Mutational analysis of a minibinder directed at RimM

A tyrosine on a β-strand, surrounded by other aromatic side chains, marks the binding site on the target, ribosome maturation factor RimM from Bacteroidota. Acidic loops and helices border this patch. All structures and binding changes described here are predictions of a computational model, not experimental observations.

Target sequence: MENAIENRIPIHVDLEPNRDEVYSGICLKENSEVFIFICFNDEKKEYDGYAILRSQEIEKYRYWDNEELSDIKNNNYKDFLNKLPLGEMNSFQDCLVKLKEKELIAIFTSDDNDSYYVGKIKNISDKKVTLKLLSESSEWLDDIEIVIDDITYIGFDSSYEKKLIKNVLQRS

Starting minibinder, 83 residues: MTDEEIEREIRRGRALFLRARAIVRTGADISLISDEEVEQLRRDVAFLREPGAPRNHSYNGLAMKVKGLLYKIREARKEAAAR

The tyrosine is target Tyr116, and it faces helix 3 of the binder. Mutations always refer to the binder, and each variant is compared with the working design, the best obtained up to that point.

1. The first variant is p.Pro51Leu + p.Lys65Glu + p.Tyr71Phe. Loop residue Pro51 has no steady target contact. On helix 3, Lys65 lies against target Phe108, while Tyr71 touches target His12 and Val22 and hydrogen-bonds to Arg62. The combination is computed to be unfavorable and yields no reliable pose. Adding an acid near acidic loops and removing a hydrogen-bonding hydroxyl are both plausible costs.

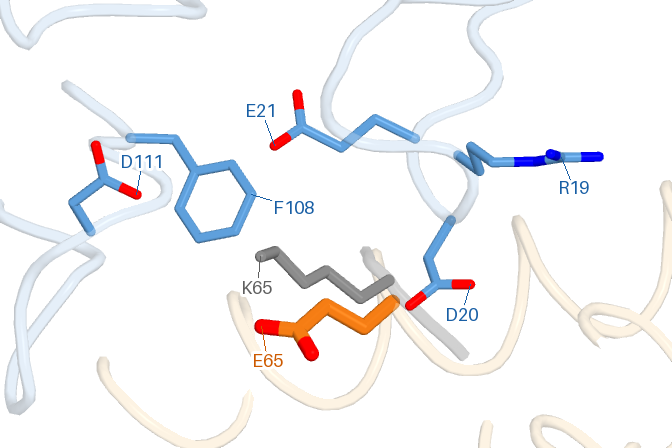
The p.Lys65Glu site near target Asp20, Glu21 and Phe108, with the old side chain gray, the new one orange and target residues blue. The close-ups each come from a single predicted structure, whose polar contacts are dashed; the text counts only contacts that most of the models share.

2. In p.Arg21Pro + p.Ser58Leu + p.Lys72Phe, Arg21 of helix 1 starts out salt-bridged to target Asp20. On helix 3, Ser58 grazes target Asp114 and Lys72 rests on target Val22. This variant is far inferior by the score, and cannot be placed confidently. Proline cannot form the salt bridge and may distort the helix, although its effect is not isolated.

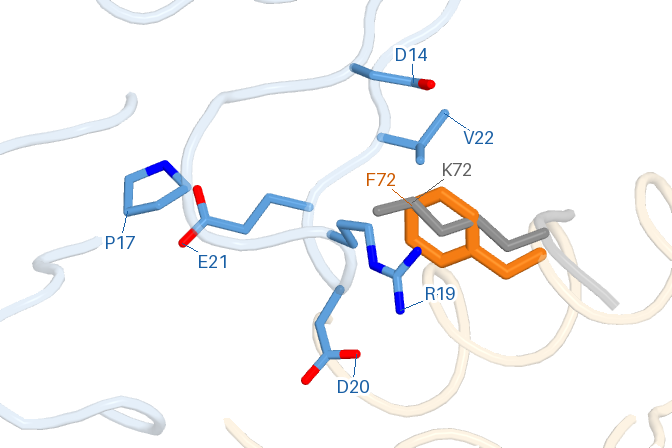
The p.Lys72Phe site with target Asp14, Asp20 and Val22.

3. Taken alone, p.Ser58Leu enlarges the residue that grazes target Asp114. The score is essentially unchanged, and serine stays. Leucine makes the same marginal contact, which suggests that the other mutations account for the loss in variant 2.

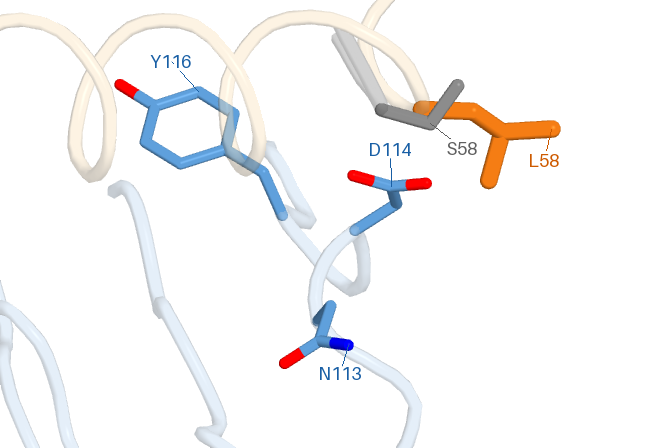
The p.Ser58Leu site beside target Asn113, Asp114 and Tyr116.

4. Next, p.Asn56His + p.Asn60His + p.Met64Phe alters a loop residue touching target Glu136 and two helix 3 residues: Asn60, on target Tyr116, and Met64, among target Tyr23, Phe108, Tyr116 and Tyr153. The set is computed to be about neutral and is not retained. His60 and Phe64 keep their predecessors' partners, while His56 only brushes Glu136. The rings appear to fit, though opposing effects could cancel.

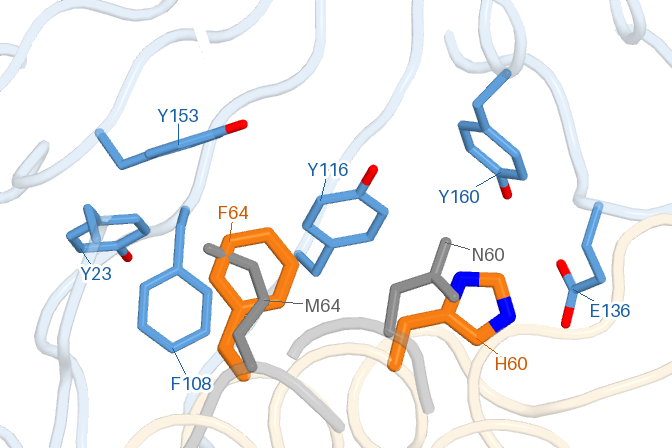
The p.Met64Phe and p.Asn60His sites against target Tyr23, Phe108, Tyr116, Tyr153 and Tyr160.

5. The single mutation p.Asn60His revisits the asparagine on target Tyr116. It is computed to be favorable and enters the working design. His60 now touches target Tyr160 as well, and binder Lys65 gains contact with target Glu21. A flat, polar imidazole probably suits these tyrosines, a benefit that the accompanying mutations may have masked in variant 4.

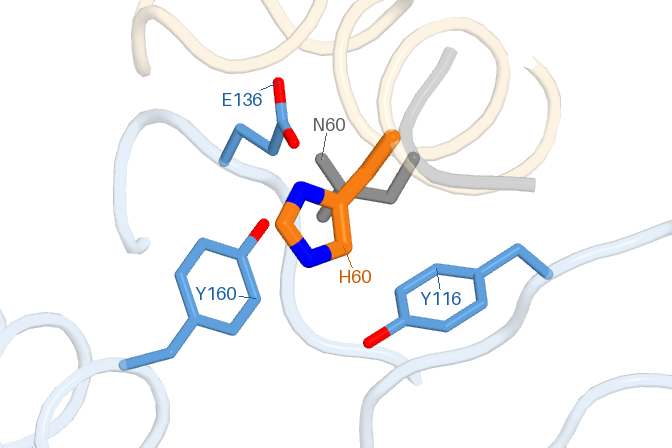
The p.Asn60His site with target Tyr116, Glu136 and Tyr160.

6. Late in helix 3, p.Lys78Phe replaces a lysine that pairs with target Asp65 but lies near the like charge of target Arg62. The variant is inferior by the score. Phe78 finds no steady partner, and although binder Arg74 takes up Asp65, binder Lys65 loses its contacts with target Arg19 and Asp20. This charged edge seems to offer little to a hydrophobic ring.

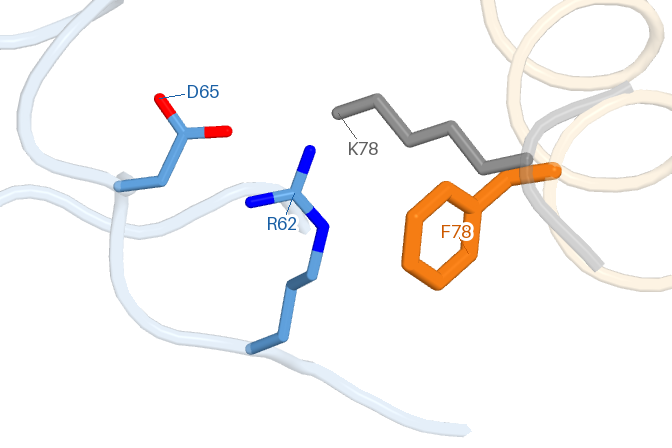
The p.Lys78Phe site near target Arg62 and Asp65.

7. The combination p.Arg25Met + p.Ala46Lys + p.Glu75Arg spans all three helices. Arg25 hydrogen-bonds to the backbone of target Asn18 and pairs with Asp20, Ala46 has no steady contact, and Glu75 pairs with target Arg62. By the score it is superior, and all three mutations are carried forward. Met25 settles on target Pro17, Lys46 stays clear of the target, and Arg75 lies against Arg62 despite their like charges. Binder Phe17 also reaches target Asp20, and binder Lys78 pairs with target Glu67. The new packing may outweigh the lost salt bridges, but no single mutation can be credited.

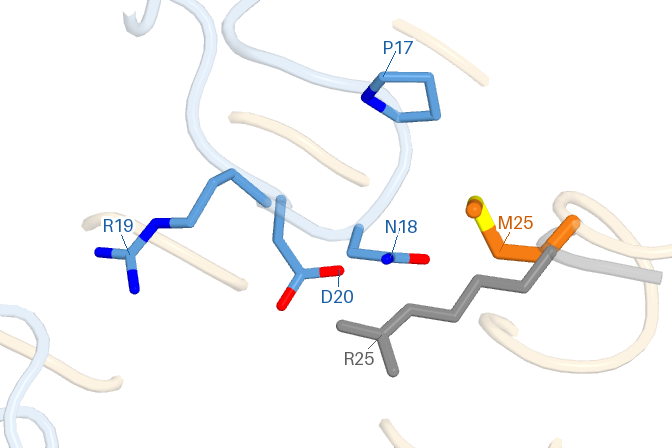
The p.Arg25Met site beside target Pro17, Asn18, Arg19 and Asp20.

8. With p.Gly61Phe, a ring replaces a helix 3 glycine that lies just within reach of target Phe108 and Tyr116. The change is computed to be strongly unfavorable. Phe61 contacts both residues and target Asp114, but binder Met64 loses Tyr116 and binder Lys65 loses Phe108. The added bulk probably pushes its neighbors off the aromatic patch.

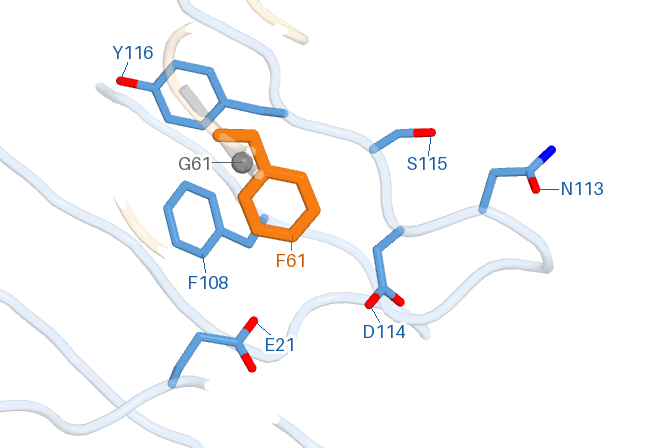
The p.Gly61Phe site facing target Phe108, Asp114 and Tyr116.

9. The mutation p.Arg75Asp reverses the charge lying against target Arg62. The score barely moves, so arginine remains. Asp75 forms a salt bridge with Arg62 but sits near target Glu68. With both charges nearby on the target, either sign probably meets a mixture of attraction and repulsion.

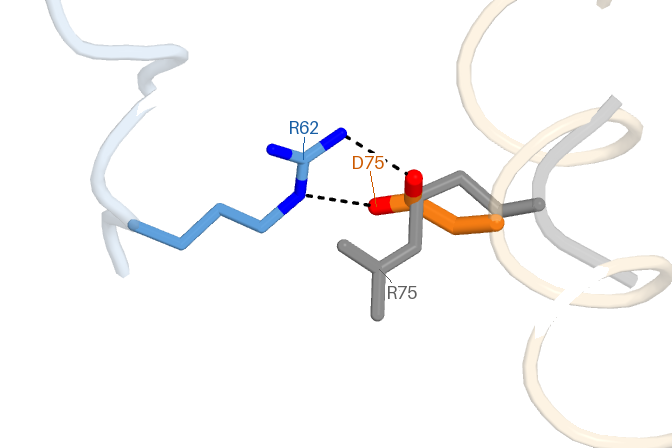
The p.Arg75Asp site opposite target Arg62.

10. In p.Arg49Asp + p.Asn56His + p.Gly61Phe, the original loop residues are Arg49, paired with target Glu43, and Asn56, grazing target Glu136; Gly61 faces the aromatic patch. The result is far inferior by the score, with no dependable pose. Given variant 8, Phe61 alone could explain this.

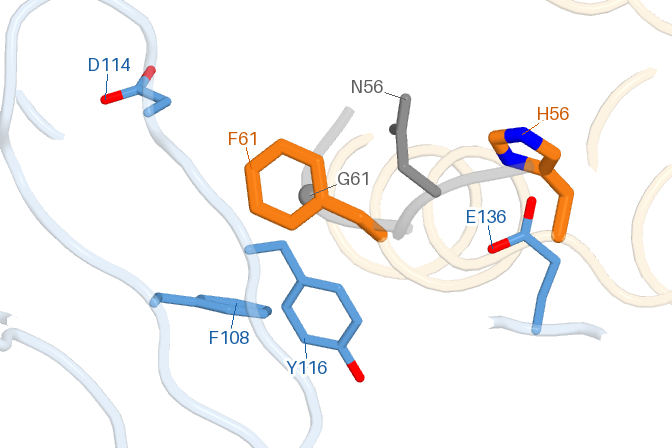
The p.Gly61Phe and p.Asn56His sites with target Phe108, Asp114, Tyr116 and Glu136.

11. On its own, p.Arg49Asp puts an acid in place of the loop arginine paired with target Glu43. It is computed to be strongly unfavorable. Asp49 has no steady partner, binder Met64 loses target Tyr23, and binder Phe17 and Lys65 lose target Asp20. In this sequence context, removing the salt bridge may let the binder shift.

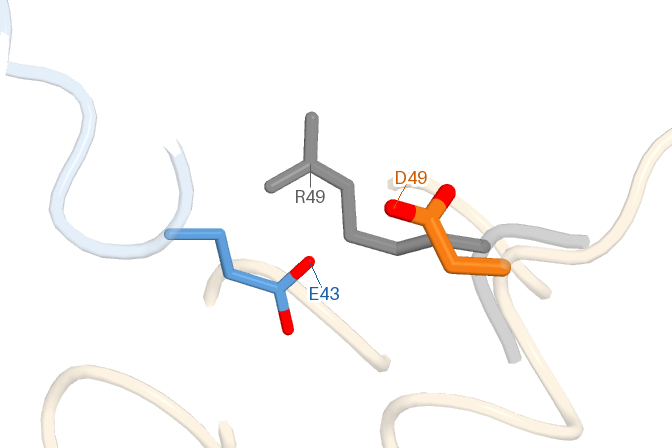
The p.Arg49Asp site near target Glu43.

12. The set p.Gln40Glu + p.Asn56His + p.Gly61Phe changes a helix 2 residue without steady contacts, along with the light contacts of Asn56 to target Glu136 and of Gly61 to target Phe108 and Tyr116. The score places it far below the working design. Glu40 finds no partner, and His56 makes a backbone hydrogen bond to Glu136. Phe61 again occupies the patch, while binder Met64 loses target Tyr116 and Tyr153 and binder Lys65 loses Phe108, consistent with crowding.

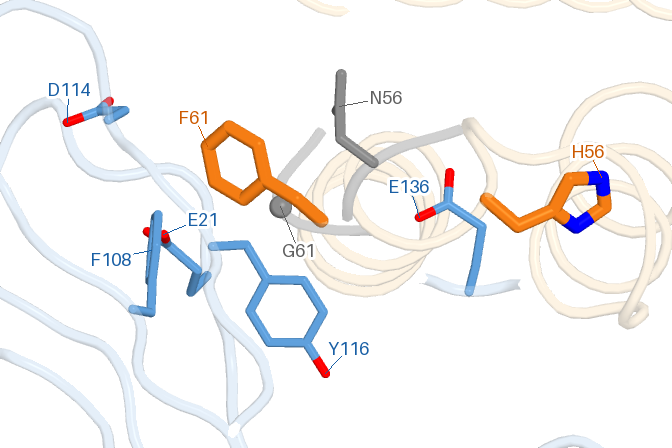
The p.Gly61Phe and p.Asn56His sites among target Glu21, Phe108, Asp114, Tyr116 and Glu136.

13. Three helix 3 residues over the aromatic patch change in p.Gly61Phe + p.Met64Phe + p.Lys65Arg. Gly61 skims the patch, Met64 sits within it, and Lys65 touches target Asp20 and Phe108 and pairs with Asp114. Together they are computed to be strongly unfavorable, and the pose is uncertain. Enlarging the neighbors apparently does nothing to make room for Phe61.

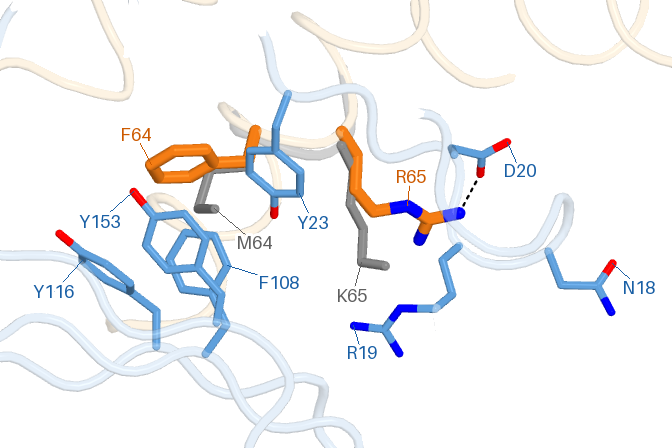
The p.Lys65Arg and p.Met64Phe sites with target Asp20, Tyr23, Phe108, Tyr116 and Tyr153.

14. In p.Arg49Asp + p.Tyr71His + p.Arg75Asp, the residues replaced are the partner of target Glu43, the tyrosine on target His12, Val22 and Arg62, and the arginine against Arg62. This variant is superior by the score and becomes the working design. His71 keeps His12 and Val22 but lacks the hydrogen bond to Arg62, which Asp75 now engages by a salt bridge. Asp49 has no steady contact. In the binder's loop, Ala53 meets target Tyr160 and Pro54 meets target Tyr116 and Tyr160, while binder His60 leaves Tyr160. Because p.Arg49Asp was unfavorable alone and p.Arg75Asp neutral, the gain seems to depend on context, perhaps through this loop packing. His71 is not tested alone.

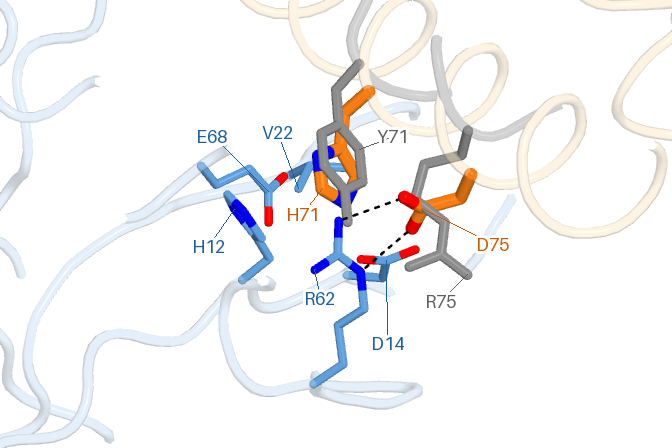
The p.Tyr71His and p.Arg75Asp sites facing target His12, Val22, Arg62 and Glu68.

15. The variant p.Pro51Glu + p.Lys65Arg + p.His71Tyr alters Pro51, now grazing target Glu43, and His71, on target His12 and Val22. Lys65 touches target Asp20 and Phe108, hydrogen-bonds to Ser110 and pairs with Asp114. The combination is computed to be unfavorable. Glu51 has no steady contact, Arg65 pairs with target Glu21 and Asp114 but loses Ser110 and Asp20, and Tyr71 hydrogen-bonds to target Asp42. Binder Ala53 and Pro54 leave the target tyrosines, a loss that may outweigh the new polar contacts.

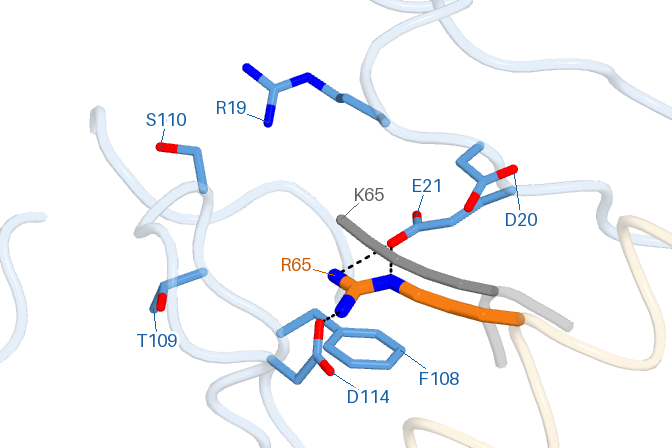
The p.Lys65Arg site with target Asp20, Glu21, Phe108, Ser110 and Asp114.

16. The mutation p.Arg55Asn shortens and neutralizes a loop residue that brushes target Glu136. It proves inferior by the score. Asn55 has no steady contact, and binder Ala53 and Pro54 again leave the target tyrosines, although binder Tyr59 and His60 gain backbone hydrogen bonds to Glu136. Arg55 may therefore help to position the loop.

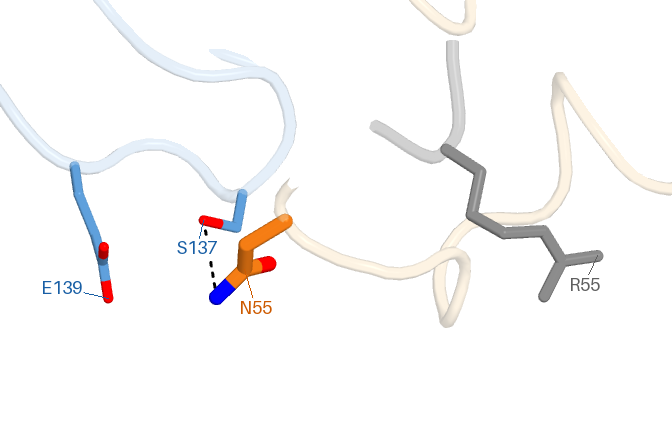
The p.Arg55Asn site near target Ser137 and Glu139, with the old binder superposed on the new pose.

The best design overall is variant 14, which differs from the start by p.Arg25Met + p.Ala46Lys + p.Arg49Asp + p.Asn60His + p.Tyr71His + p.Glu75Asp. It is far superior to the starting design by the score, and its interface is predicted with confidence.

Final sequence: MTDEEIEREIRRGRALFLRARAIVMTGADISLISDEEVEQLRRDVKFLDEPGAPRNHSYHGLAMKVKGLLHKIRDARKEAAAR

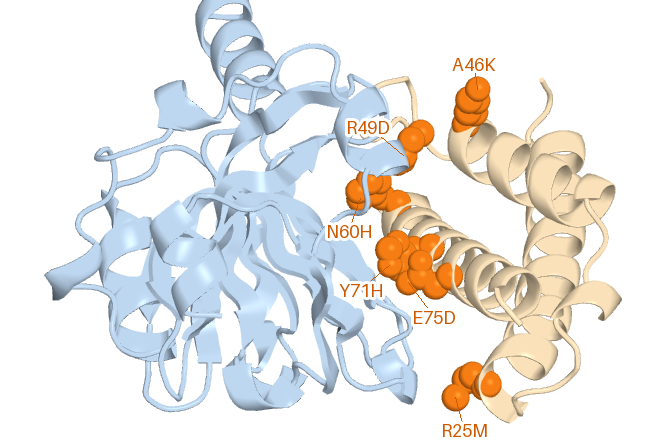
The final complex, with the target pale blue, the binder pale orange and side chains that differ from the start as orange spheres.

The predictions favor a binder that fits closely over the target's aromatic patch. Binder Met64 covers target Tyr23, Phe108, Tyr116 and Tyr153, and binder His57 lies against target Tyr116, Val118 and Tyr160, hydrogen-bonding to the last; His57 is never varied. Histidine at binder position 60, on Tyr116, is the only mutation favorable in isolation. Position 61 is best left as glycine, since every variant with phenylalanine there fares much worse. The compact loop residues Ala53 and Pro54 extend the tyrosine packing, apparently helped by Arg55.

Around this core, the predictions favor basic binder residues facing the target's acids: Arg21 at Asp20, Lys65 at Asp114, Lys67 at Glu43, and Arg74 and Lys78 at the cluster of Asp65, Glu67 and Glu68. Binder Met25 on target Pro17 and binder His71 on target His12 and Val22 are supported only in combination. Position 75 tolerates either charge, and an acid at 49 is disfavored unless accompanied by other changes. The predictions argue against bulk at 61, a hydrophobic ring at 78, and new polar contacts that come at the expense of packing on the target's tyrosines.